Antibody variants against mitomycin resistance protein McrB

Target, McrB from Streptomyces lavendulae: MTSSDGSDLTTLVNVGRSVARYFERIGITEIAQLRDRDPVELYERMSAAFGQRLDPCLLDTVMSAVDQAEGLPARPWWHYTPERKRLLAGEGHDRAGGTAGEGTA

Starting antibody Fv: VH: QVQLVQSGAEVKKPGASVKVSCKASGYGSTLRAIHWVRQAPGQGLEWMGRIAASERYKKYAPRLQDRVTMTRDTSTSTVYMELSSLRSEDTAVYYCARASRNSASGIEYWGQGTTVTVSS VL: DVVMTQSPLSLPVTLGQPASISCKSSQSLVDQFGTNRLNWFQQRPGQSPRRLIYEASNRASGVPDRFSGSGSGTDFTLKISRVEAEDVGVYYCMQYYSHLNTFGQGTRLEIK

The site is a largely acidic surface of helices and loops. At the start, the heavy chain forms salt bridges with target D36, E44, D67 and E83, while the light chain rests against target I26 and G27. Binder residues carry H: (heavy) or L: (light), target residues have no prefix, and numbering is sequential along each chain. All structures and outcomes are computed rather than measured, so real binding may differ. Each step is compared with the incumbent, the best design so far.

1. Does H:A33H help or harm binding? Result: It harms predicted binding. The CDR-H1 alanine only grazes D38. Histidine lies against L87 and hydrogen-bonds to its backbone, but the binder docks differently, suggesting that the original pose lacks room for a ring. Alanine stays.

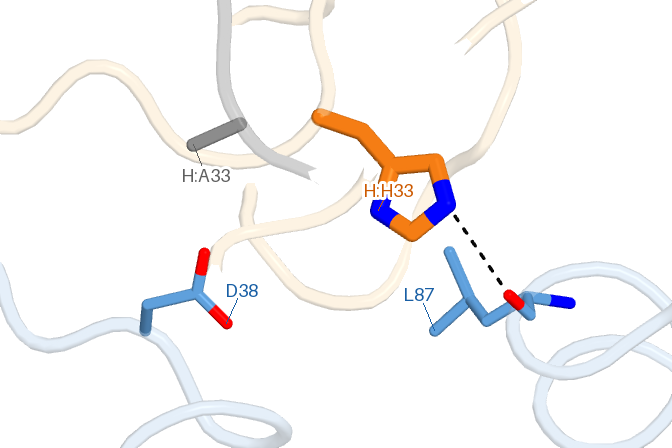
H:A33H beside target D38 and L87, with the old side chain gray, the new one orange and target residues blue. In every panel, a dashed line is a polar contact in that particular model; the description keeps to bonds found in a majority of the models.

2. Does H:R56W hurt or help? Result: It is predicted to hurt badly. This CDR-H2 arginine forms salt bridges with D67 and E83, and with tryptophan the binder cannot be placed reliably. A bulky, neutral ring probably cannot replace a positive charge between these acids. Arginine stays.

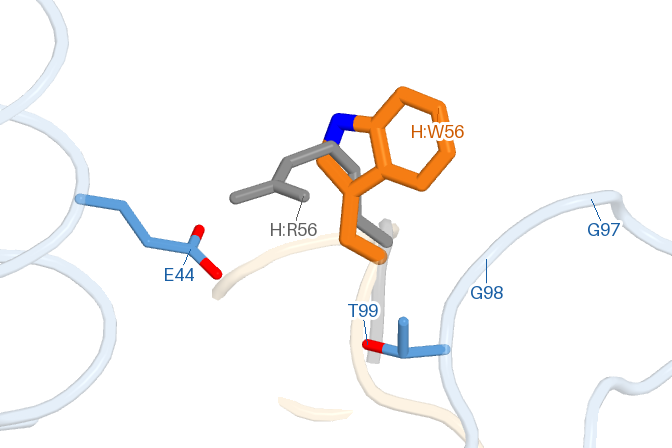
H:R56W with target E44, G97, G98 and T99, the old binder overlaid on the new pose.

3. Would H:Y27Q strengthen the grip? Result: No, predicted binding stays roughly where it was. The CDR-H1 tyrosine brushes D94, while glutamine finds no lasting partner. The pose shifts, L:Q32 gains hydrogen bonds to the E24 and R25 backbones, and L:R51 loses its salt bridge with E102. These changes may cancel, and the incumbent stands.

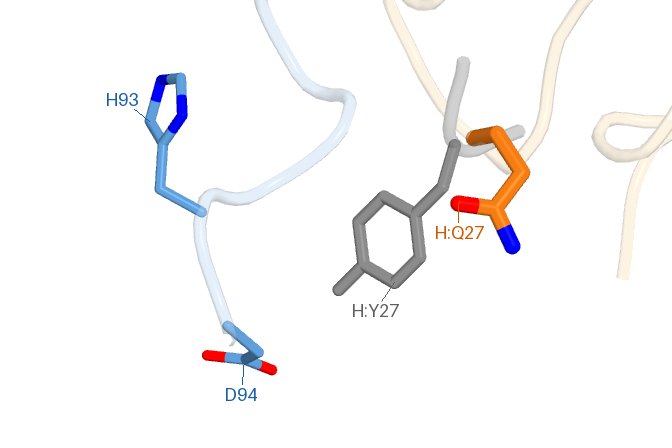
H:Y27Q with target H93 and D94.

4. Does H:R101Y damage the interface? Result: No, binding is expected to hold. The CDR-H3 arginine rests on D94. Tyrosine also reaches A100 and hydrogen-bonds to E91 and R95, but packing is lost elsewhere, including H:S103 on E41 and L:F33 on I26. This looks like an even trade, and the edit is dropped.

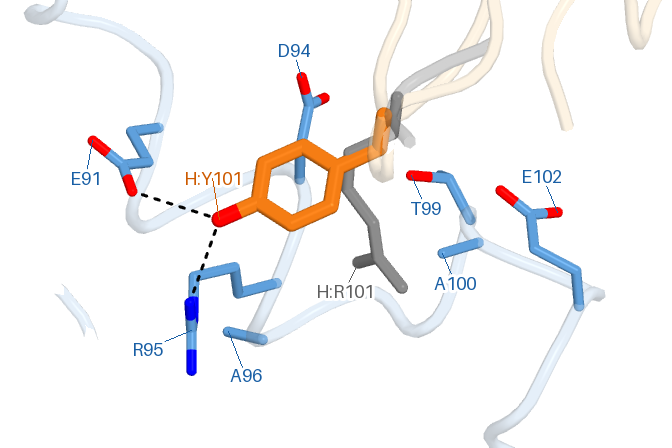
H:R101Y with target E91, D94, R95 and A100.

5. Up, down or flat: how does H:T30V affect binding? Result: Up, in the prediction. The CDR-H1 threonine has no stable contact, whereas valine settles against G90 and E91. L:Q32 also gains a hydrogen bond to the E24 backbone. Replacing a hydroxyl with a methyl plausibly makes packing against the helix easier. The edit is kept.

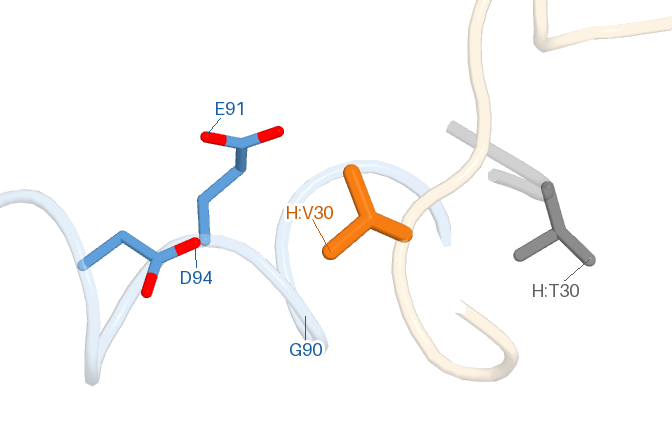
H:T30V with target G90, E91 and D94, the old binder overlaid on the new pose.

6. Does H:A53I make this a weaker binder? Result: Yes, it is predicted to be far weaker. Alanine in CDR-H2 lightly touches D38 and L87, and isoleucine leaves the docking uncertain. Crowding by the larger, branched side chain is a possible cause. Alanine stays.

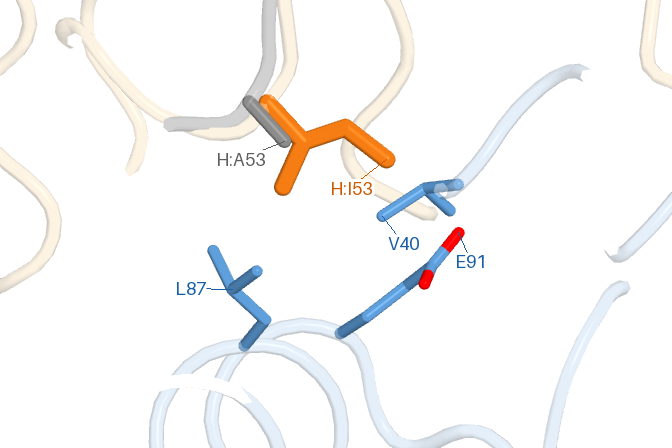
H:A53I with target V40, L87 and E91.

7. Does H:N102G+L:H99T help or harm? Result: It helps predicted binding greatly. The CDR-H3 asparagine only skims A48 and the target's C-terminal tail, while glycine hydrogen-bonds through its backbone to E44. In CDR-L3, histidine lies against R37 in the incumbent, and threonine covers both D36 and R37. The gain comes despite losing a salt bridge from H:R32 to E91 and some light-chain packing. Glycine may let its loop approach the helix more closely, but neither edit is tested alone, so the credit cannot be assigned. Both are carried forward.

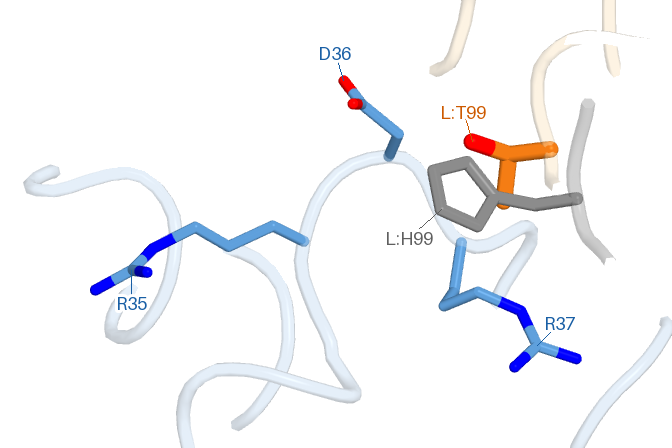
L:H99T with target R35, D36 and R37.

8. Does H:R32E+H:R50Q hurt or help? Result: It hurts modelled binding severely. In the incumbent, H:R32 in CDR-H1 pairs with E44, and H:R50 in CDR-H2 hydrogen-bonds to the D36 backbone. The variant has no dependable pose. Removing positive charges and adding an acid probably suits this acidic surface poorly, though either edit could dominate. Both arginines stay.

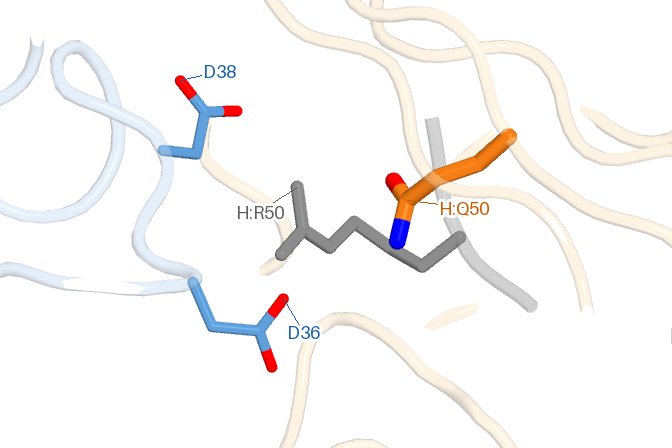
H:R50Q with target D36 and D38.

9. Would H:S54I strengthen the grip? Result: Yes, it strengthens predicted binding. The CDR-H2 serine hydrogen-bonds to E83 and touches L87. Isoleucine gives up that bond and nestles against M63 and L87. Burying these hydrophobic side chains is apparently worth more than the polar contact. The edit joins the incumbent.

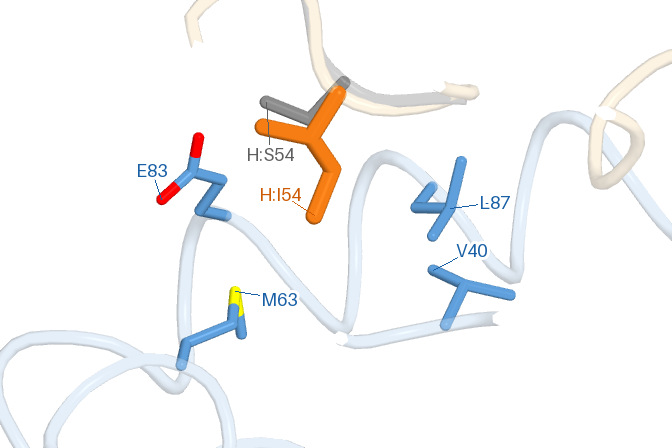
H:S54I with target V40, M63, E83 and L87.

10. Does H:Y27W damage the interface? Result: Yes, binding is expected to suffer. Tyrosine now rests on G98, while tryptophan hydrogen-bonds to the D94 backbone. CDR-H1 gains backbone bonds to E91, but CDR-H3 loses H:R101 packing on E44, the H:G102 bond to E44 and H:S103 packing on E41. The larger ring may favor one loop at the other's expense. Tyrosine stays.

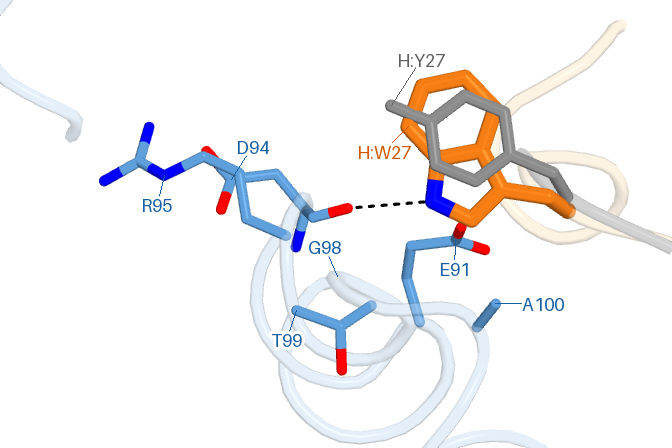
H:Y27W with target E91, D94, R95 and G98.

11. Up, down or flat: where does H:G26K take binding? Result: Sharply down, as computed. Neither residue keeps contact with the target from this CDR-H1 position, so the effect seems indirect. Neighboring H:Y27 engages G90 and E91, while H:V30 leaves G90, H:R101 stops packing against E44 and H:G102 loses its bond there. The loop may need glycine's backbone freedom. The edit is dropped.

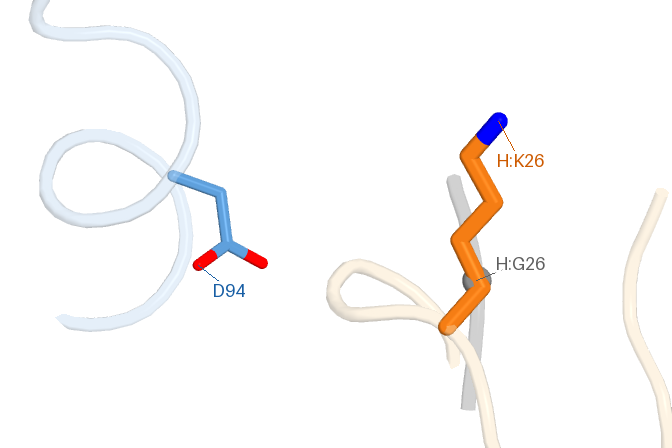
H:G26K with target D94.

12. Does H:R50K make this a weaker binder? Result: Yes, weaker in the prediction. Arginine's hydrogen bond to the D36 backbone gives way to a lysine salt bridge with E41, and the packing of H:V30 on G90 and H:S103 on E41 is lost. The charge is unchanged, so arginine's reach and bonding geometry probably matter. Arginine stays.

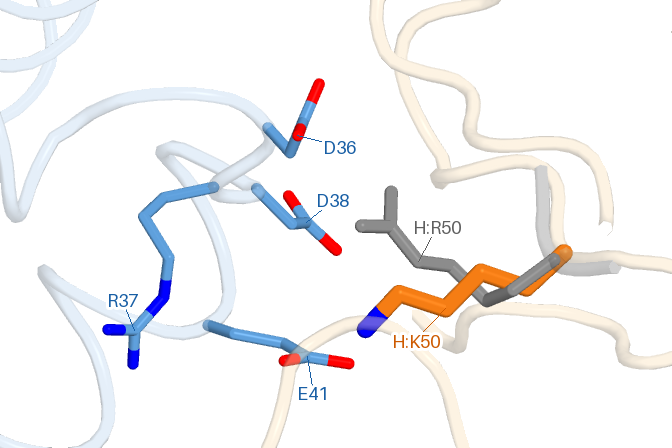
H:R50K with target D36, R37, D38 and E41.

13. Does H:V30L help or harm? Result: Neither, really, in the prediction. Valine sits against G90 and E91, whereas leucine meets T104 instead, with other contacts rearranging. The position seems to accept either nonpolar side chain without requiring one particular partner. Valine stays.

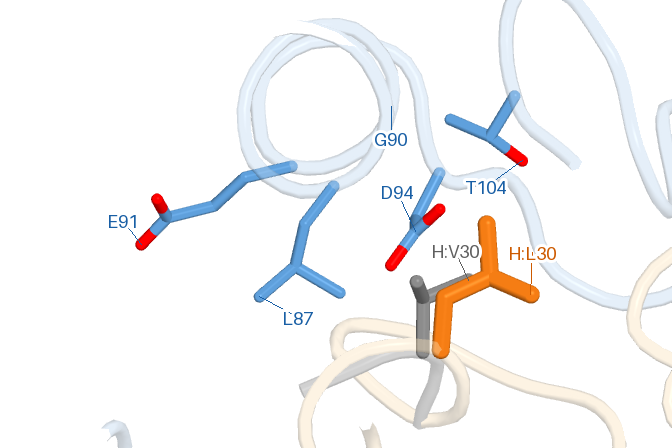
H:V30L with target G90, E91 and T104.

14. Does H:G28R hurt or help? Result: It is predicted to hurt greatly. The CDR-H1 glycine hydrogen-bonds through its backbone to D94. Arginine forms salt bridges with D94 and E102 and packs broadly nearby, yet CDR-H3 loses the same contacts with E44 and E41 as in step 10. Attractive local chemistry may be pulling the binder off a more valuable patch. Glycine stays.

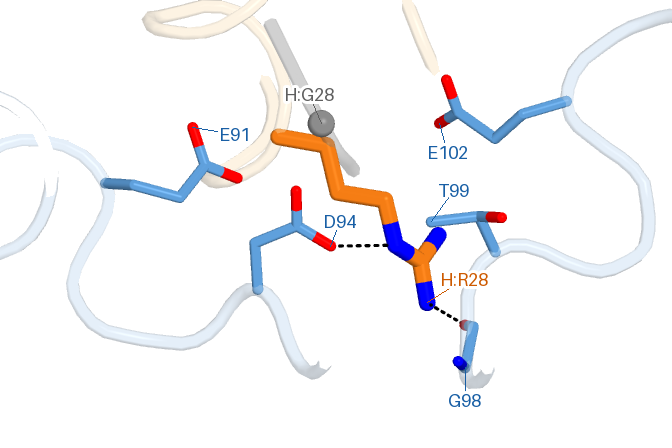
H:G28R with target E91, D94, G98, T99 and E102.

The best design overall is H:T30V+H:S54I+H:N102G+L:H99T, predicted to bind far better than the start and with a confidently modelled interface: VH: QVQLVQSGAEVKKPGASVKVSCKASGYGSVLRAIHWVRQAPGQGLEWMGRIAAIERYKKYAPRLQDRVTMTRDTSTSTVYMELSSLRSEDTAVYYCARASRGSASGIEYWGQGTTVTVSS VL: DVVMTQSPLSLPVTLGQPASISCKSSQSLVDQFGTNRLNWFQQRPGQSPRRLIYEASNRASGVPDRFSGSGSGTDFTLKISRVEAEDVGVYYCMQYYSTLNTFGQGTRLEIK

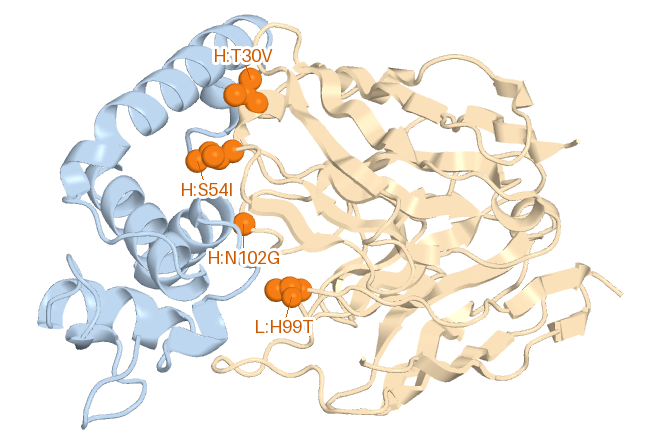
The whole final complex, with the target pale blue, the binder pale orange and side chains that differ from the start as orange spheres.

What does this target want from a binder? The predictions favor positive side chains facing its acids: H:R56 at D67 and E83, H:R32 and H:R101 at E44, and H:K59 at D36, with arginine at H:50 to reach the D36 backbone. They favor nonpolar packing from H:I54 on M63 and L87, alongside the ring of H:Y57, and an aliphatic residue at H:30. Glycine at H:102, its backbone bonded to E44 and R45, is favored together with threonine at L:99 against D36.

They disfavor bulk at H:A33 and H:A53, tryptophan at H:27 or H:56, and long, charged replacements for H:G26 and H:G28. Extra CDR-H1 contacts appear to be a poor bargain when CDR-H3 loosens its hold on E44 in exchange.